Scientist: A loop proline flanked by two cysteines marks this site on diphthamide biosynthesis protein 3. The binder is an antibody Fv.

The target is: MAVFHDEVEIEDFQYDEDTETYFYPCPCGDNFSITKEDLENGEDVATCPSCSLIIKVIYDKVRGLLKGMGGVS

The starting Fv is: VH: QVQLVQSGAEVKKPGASVKVSCKGSGYDFTQGLLHWVRQAPGQRLEWIGEIWPFNGKPRYNQKFKGRVTLTVDISASTAYMELSSLRSEDTAVYYCARIIAGPGGDDIWGQGTLVTVSS VL: DVVMTQSPLSLPVTPGEPASISCRSSQSLEAESGYTILNWYLQKPGQSPQLLIYGASNRASGVPDRFSGSGSGTDFTLKISRVEAEDVGVYYCMQARVGPPTFGQGTKVEIK

This is the structural model for those sequences.
């Protein structure tokens, strides 16, 4: 069973247009990340490359995914 | 040099509020989380909450939710912790800290602010 | 919340000898990938805490190699291979893997 460190709205992430990736700071000092492509595929878990923490990404998978949530708008 | 400098000691009565400031210098204040931690005399360290200056969004230890407010003023590179409805048990040294515990990690802690709550 | 339990709480040492501090968590901090957030801090007398070890076993920048951390799951250890006078103070473990960050009670290391 996955235990999320937190649940974070996608609007609270910092978006990097060059890599098309959303970032949110991790307590370990690195960042959680999830790509725009992952969000478009329905993924809702952002991971930290350095530590074991994960966060759940809150966004509207149906209404927002195709039109603005996850960076399309 | 990177540093966090906190406001001076405070003496408050029960029921009052206190607002502690934490000014950052020598780094991009918007990057990384800023944490608040306290230590009552002879007690262990206790995490109060954190804030990401980039978006101003705080997270709180549930123990303090409803009594603590974390804010930032990015233009002043300063974070604030306000604790309301003070009790004698809130007597502690309050720290702000930029915790960077990854590769090449180094934490930066403020010098601490003593808040004394007494009748 | 995860309870972090340190032992011993007081550790008088002779300079030049090793020291060992145990930290035990009430829940597993096991990591499937990457490292778990289990840190060790030293608070020297009159000072703010300073990071010694992160991710259970990684030394922070500028920390002498006489300090080492080990452990996984619920049992973690900080070792000082050869204690020096500057190492006196209170040592804390901290976890941020599960729930809010929580600290141990502290282990006071002093020269006897």
């Amino acid at each position: 069973m996955a235990v999320f460190h937190d649940e974070v709205e996608i609007e609270d992430f910092q978006y990097d247009e060059d890599t098309e990736t959303y970032f949110y700071p991790c307590p370990c000092g690195d960042n959680f990340s999830i790509t725009k492509e992952d969000l478009e595929n329905g993924e809702d878990v952002a991971t930290c490359p350095s530590c074991s923490l994960i966060i759940k990404v809150i966004y509207d998978k149906v209404r927002g995914l195709l039109k603005g949530m996850g960076g399309v708008s | 040099q990177v540093q966090l400098v906190q406001s001076g000691a405070e003496v408050k009565k029960p029921g009052a509020s206190v607002k502690v400031s934490c000014k950052g210098s020598g780094y991009d204040f918007t990057q990384g989380l800023l944490h608040w931690v306290r230590q009552a005399p002879g007690q262990r360290l206790e995490w109060i909450g954190e804030i990401w200056p980039f978006n101003g969004k705080p997270r709180y230890n549930q123990k303090f939710k409803g009594r603590v407010t974390l804010t930032v003023d990015i233009s002043a590179s300063t974070a604030y912790m306000e604790l309301s409805s003070l009790r004698s048990e809130d007597t502690a040294v309050y720290y702000c800290a930029r915790i960077i515990a990854g590769p090449g990690g180094d934490d930066i802690w403020g010098q601490g602010t003593l808040v004394t709550v007494s009748s | 919340d995860v309870v972090m339990t340190q032992s011993p709480l007081s550790l008088p040492v002779t300079p030049g000898e090793p020291a060992s501090i145990s930290c035990r968590s009430s829940q597993s901090l096991e990591a499937e990938s990457g490292y778990t957030i289990l840190n060790w801090y030293l608070q020297k007398p009159g000072q703010s805490p300073q990071l010694l070890i992160y991710g259970a076993s990684n030394r922070a920048s500028g920390v002498p190699d006489r300090f080492s951390g080990s452990g996984s799951g619920t049992d973690f250890t900080l070792k000082i291979s050869r204690v020096e006078a500057e190492d006196v103070g209170v040592y804390y473990c901290m976890q941020a893997r599960v729930g809010p960050p929580t600290f141990g009670q502290g282990t006071k290391v002093e020269i006897k």

Colleague: Every structure and binding outcome here is computed from a model of the interface, rather than measured. Numbering runs sequentially along each chain. Antibody residues are marked heavy or light, and unmarked ones belong to the target.

Scientist: Does heavy N55S + light A31L weaken or strengthen binding?

Colleague: It strengthens predicted binding, so this variant becomes the parent for further edits. Light A31 only grazes S52, whereas leucine reaches C51 and L53. Heavy S55 gives up a hydrogen bond to D12's backbone. The added hydrophobic packing may outweigh that loss, but the pose also shifts, and neither edit is isolated.

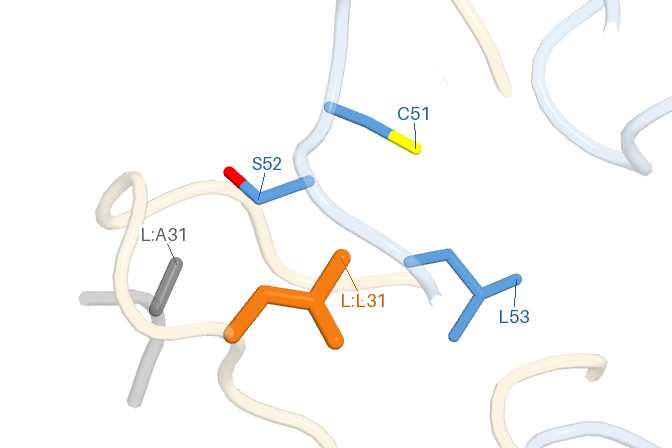
Light A31L beside C51, S52 and L53, with the old side chain gray, the new orange and target residues blue. Dashes in these pictures mark polar contacts in a single prediction; a bond that most other predictions lack is treated as absent in the text.

Scientist: Should I expect heavy F54L + light G99Y to leave binding intact?

Colleague: Expect it to be far worse, with no reliable pose. In the parent, heavy F54 rests against Q14, and light G99 makes a backbone hydrogen bond with H5. Tyrosine may crowd that close approach, while leucine may cover Q14 less well.

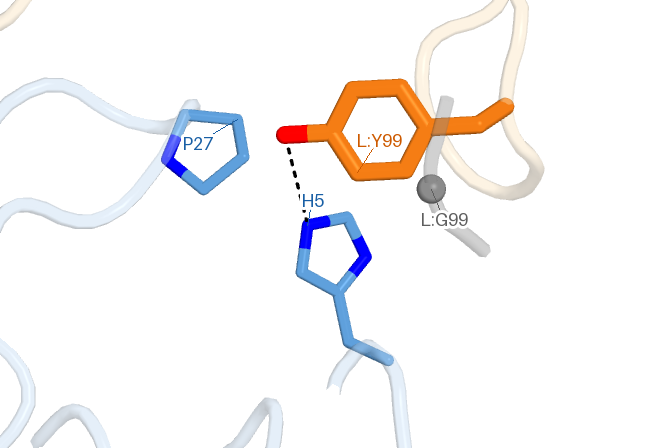
Light G99Y near H5 and P27.

Scientist: Heavy W52S + heavy A101F: good idea or bad?

Colleague: Bad: predicted binding plunges, and no dependable pose emerges. Heavy W52 spans F13, Q14, Y24 and P25, a surface too broad for serine. Heavy A101 bonds to P27's backbone, where phenylalanine may not fit.

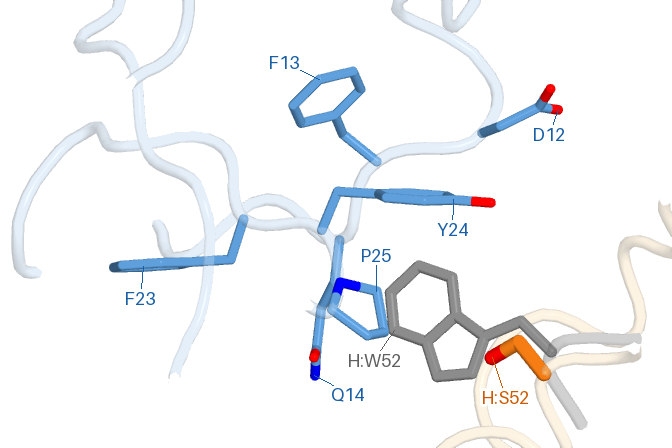
Heavy W52S laid onto the parent's pose, near F13, Q14, Y24 and P25.

Scientist: Does heavy S55N + heavy I100A weaken or strengthen binding?

Colleague: It strengthens it in the model, and this becomes the parent. Asparagine restores the bond to D12's backbone. Heavy position 100 trades packing against G29 for a backbone hydrogen bond with it. Nearby, heavy P103 settles against C28 and S50, and heavy G104 bonds to C28, though heavy A101 loses its bond to P27. The smaller alanine may let CDR-H3 sit closer, but either edit could supply the gain.

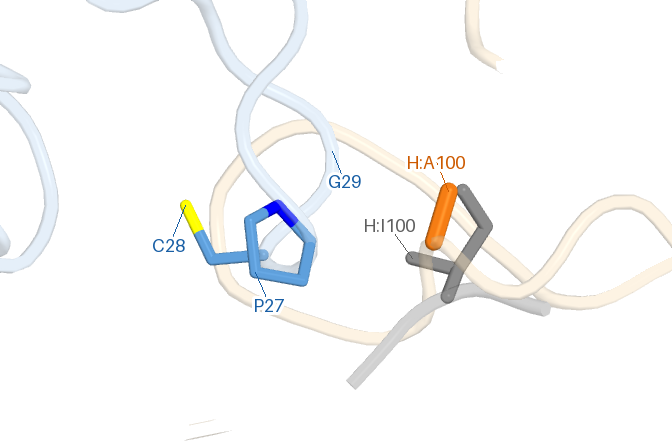
Heavy I100A beside P27, C28 and G29.

Scientist: Would heavy A100P + heavy P103K leave binding intact, or change it?

Colleague: The predicted change is for the worse. Lysine gains a salt bridge with D30 and a hydrogen bond to S50, replacing proline's packing against C28 and S50. Meanwhile, heavy positions 100 and 104 lose their backbone bonds. The new proline lacks an amide hydrogen and restricts the backbone, which may cost more than the charge pair returns.

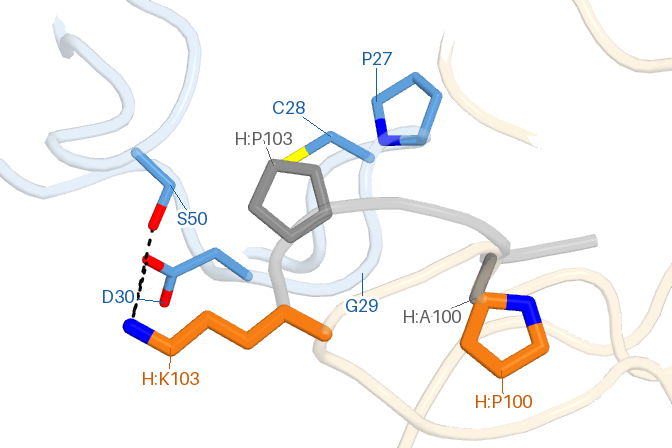
Heavy P103K and heavy A100P with P27, C28, G29, D30 and S50.

Scientist: Is light A96S + light G99I a good idea?

Colleague: No, modelled binding drops. Both positions keep their bonds to H5, and isoleucine adds packing against H5 and D6. However, light I37 loses contact with P27 and L53, and heavy A100 loses its G29 bond. The extra bulk seems to unsettle other parts of the interface.

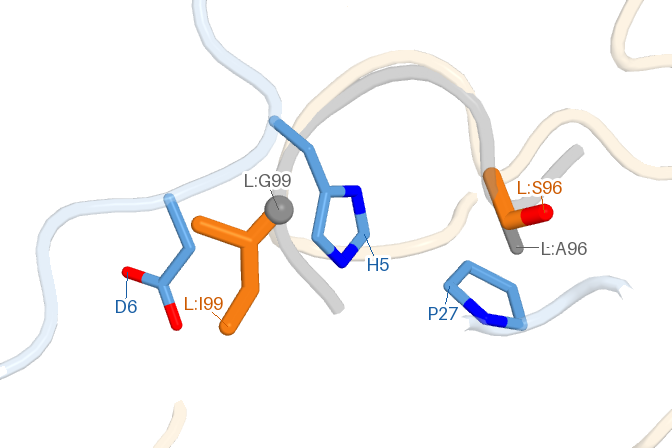
Light A96S and light G99I with H5, D6 and P27.

Scientist: Is binding weaker or stronger with heavy A101R + light G99T?

Colleague: Much weaker, by prediction, and the binder's placement is uncertain. Heavy A101 only brushes P27 and C28, but that needn't mean there is room for a long, charged arginine. Threonine also adds a branch where light G99 meets H5's backbone.

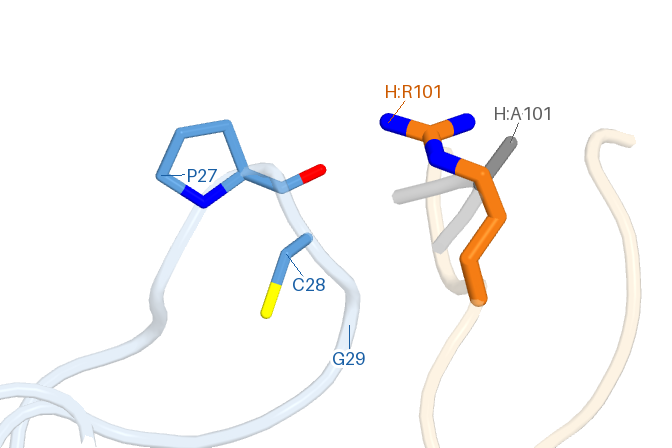
Heavy A101R laid onto the parent's pose, near P27, C28 and G29.

Scientist: Should heavy W52Y + heavy A100Y change binding?

Colleague: Yes, expect a large loss. Heavy Y52 keeps Y24 and P25, but its smaller ring system misses F13 and Q14. Heavy Y100 lies against G29 without the backbone bond, and heavy P103 and heavy G104 lose their hold on C28. Both loops give something up.

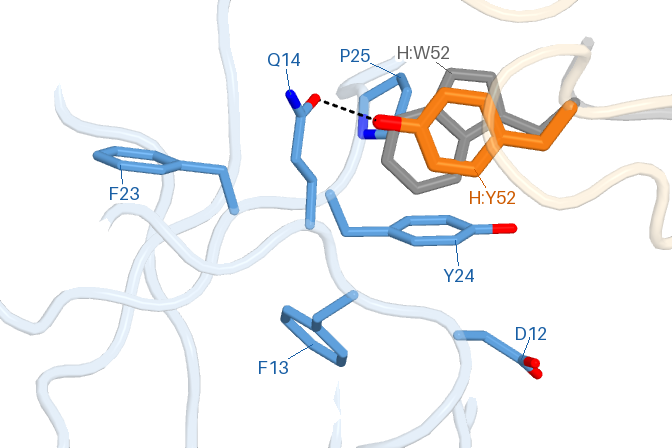
Heavy W52Y beside F13, Q14, Y24 and P25.

Scientist: Heavy L33V + light A96L: good or bad for binding?

Colleague: Bad: computed affinity falls steeply. The shorter valine keeps P25 but loses Y24. Light L96 retains alanine's contacts with H5 and P27, yet CDR-H3 loses backbone bonds to C28 and G29. Leucine might be nudging that target loop away.

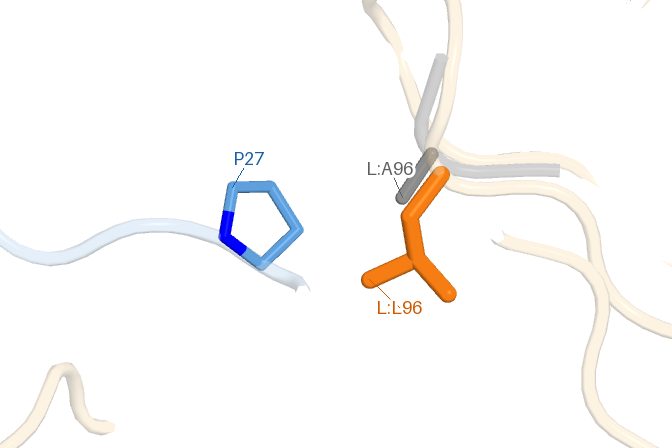
Light A96L beside P27.

Scientist: Does heavy W52N + heavy G102I strengthen binding or weaken it?

Colleague: It greatly weakens predicted binding, leaving no trustworthy pose. Asparagine cannot match tryptophan's broad face. Heavy G102 bonds to C28's backbone, and a branched isoleucine may prevent the loop shape this requires.

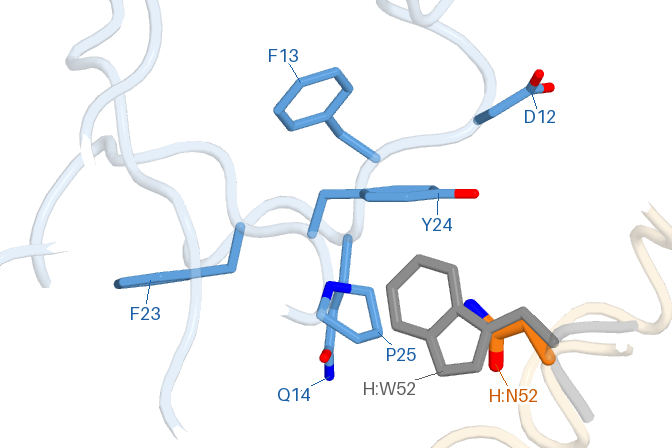
Heavy W52N laid onto the parent's pose, near F13, Q14, Y24 and P25.

Scientist: Will binding stay intact with heavy I99Y + light G99Q?

Colleague: No, it is predicted to worsen. Heavy I99 hardly reaches P27, while tyrosine packs against C26 and P27. Glutamine keeps the H5 backbone bond and adds contact with H5 and D6. But heavy A100 loses its G29 bond, and heavy P103 leaves C28 and S50. The new packing apparently fails to compensate.

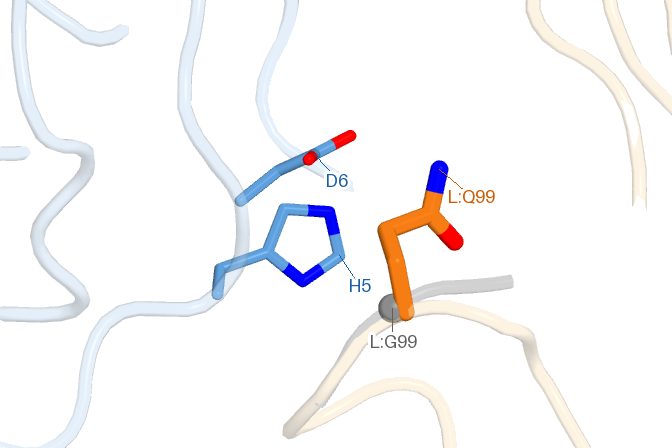
Light G99Q beside H5 and D6.

Scientist: Is heavy W52Y + heavy G104K a good move or a bad one?

Colleague: A bad one, with far weaker modelled binding. Tyrosine again misses F13 and Q14. Lysine lies along G29 and D30 without forming a salt bridge, and glycine's backbone bond to C28 disappears, as does heavy A100's to G29.

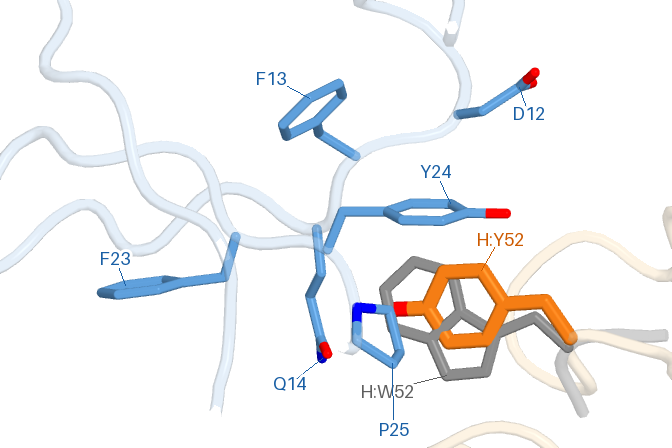
Heavy W52Y with D12, F13, Q14, F23, Y24 and P25.

Scientist: Which way does heavy R59W + heavy P103A move binding?

Colleague: Sharply down in the prediction, with no convincing pose. Heavy R59 forms a salt bridge with D6 and a hydrogen bond to E7's backbone, and tryptophan removes the charge that suits this acidic stretch. Alanine lacks the ring that heavy P103 sets against C28 and S50. Either loss could matter.

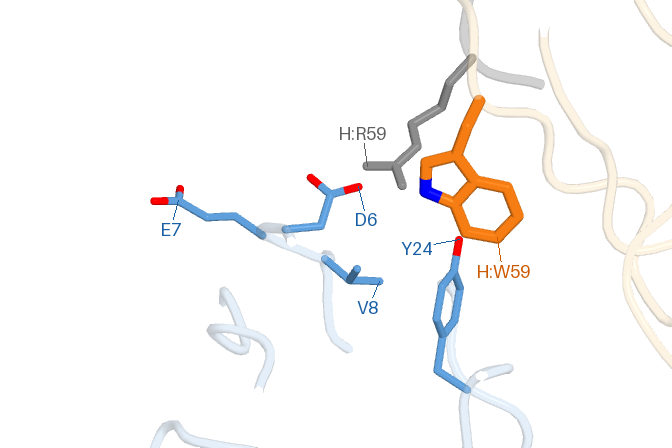
Heavy R59W laid onto the parent's pose, near D6, E7, V8 and Y24.

Scientist: Should I expect heavy P103N + light L31F to alter binding?

Colleague: Yes, expect it to be much worse. Asparagine gives up the packing against C28 and S50. Phenylalanine loses leucine's contacts with C51 and L53 and merely skims S52, and the pose shifts. Shape may count as much as hydrophobicity at light position 31.

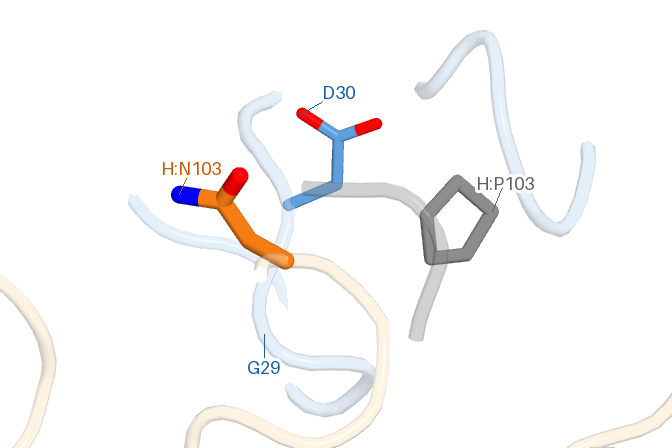
Heavy P103N near G29 and D30, with the parent laid onto the variant's pose.

Scientist: Heavy W52I + heavy N55T: good idea or bad?

Colleague: Bad: predicted binding falls a long way, and the pose is unresolved. Isoleucine is hydrophobic but lacks tryptophan's flat surface for F13, Q14, Y24 and P25. Threonine may be too short to reach D12's backbone as asparagine does.

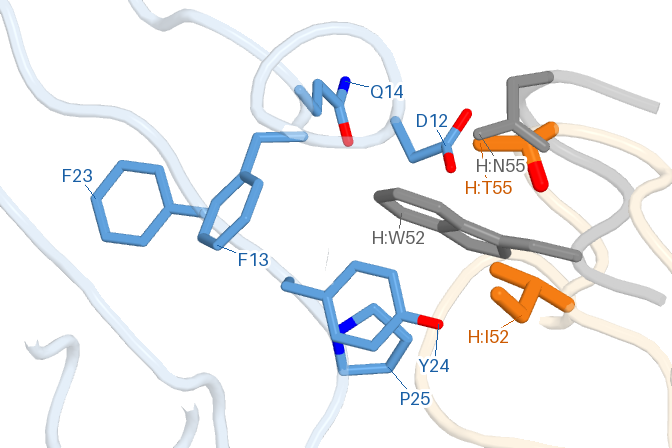
Heavy W52I and heavy N55T near D12, F13, Q14, Y24 and P25.

Scientist: Which variant is best overall?

Colleague: The one carrying heavy I100A + light A31L, with heavy N55 as in the start. Its predicted binding is far better than the starting design's, and the modelled interface is moderately confident.

Its sequence is: VH: QVQLVQSGAEVKKPGASVKVSCKGSGYDFTQGLLHWVRQAPGQRLEWIGEIWPFNGKPRYNQKFKGRVTLTVDISASTAYMELSSLRSEDTAVYYCARIAAGPGGDDIWGQGTLVTVSS VL: DVVMTQSPLSLPVTPGEPASISCRSSQSLELESGYTILNWYLQKPGQSPQLLIYGASNRASGVPDRFSGSGSGTDFTLKISRVEAEDVGVYYCMQARVGPPTFGQGTKVEIK

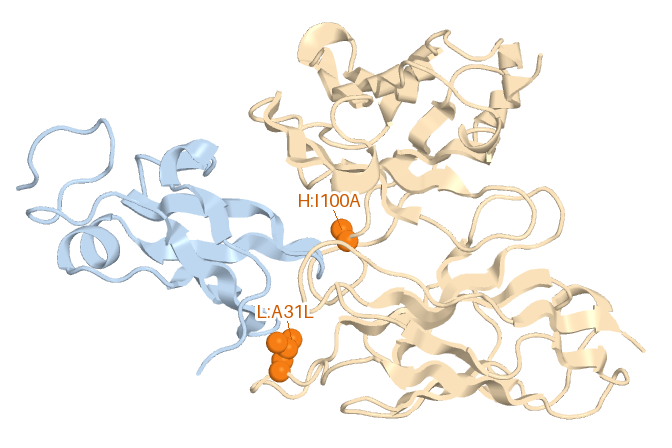
The whole complex, target pale blue and binder pale orange, with heavy A100 and light L31 as orange spheres.

Scientist: What does this target want from a binder?

Colleague: The predictions favor a broad aromatic face at heavy W52 over F13, Q14, Y24 and P25, with heavy L33 alongside. For the acidic residues, they favor positive partners, heavy K57 for D12 and heavy R59 for D6, plus heavy N55's amide for D12's backbone.

Around P27 to G29, they favor a compact CDR-H3: heavy A100, heavy G102 and heavy G104 bond through their backbones, while heavy P103 packs. Aliphatic light L31 and light I37 together cover C51, L53 and P27, and small light A96 and light G99 sit against H5.

Because the edits come in pairs, individual preferences are inferences. Still, the predictions argue against replacing the tryptophan, removing heavy R59's charge, or adding bulk where the two backbones meet, even when it creates new contacts.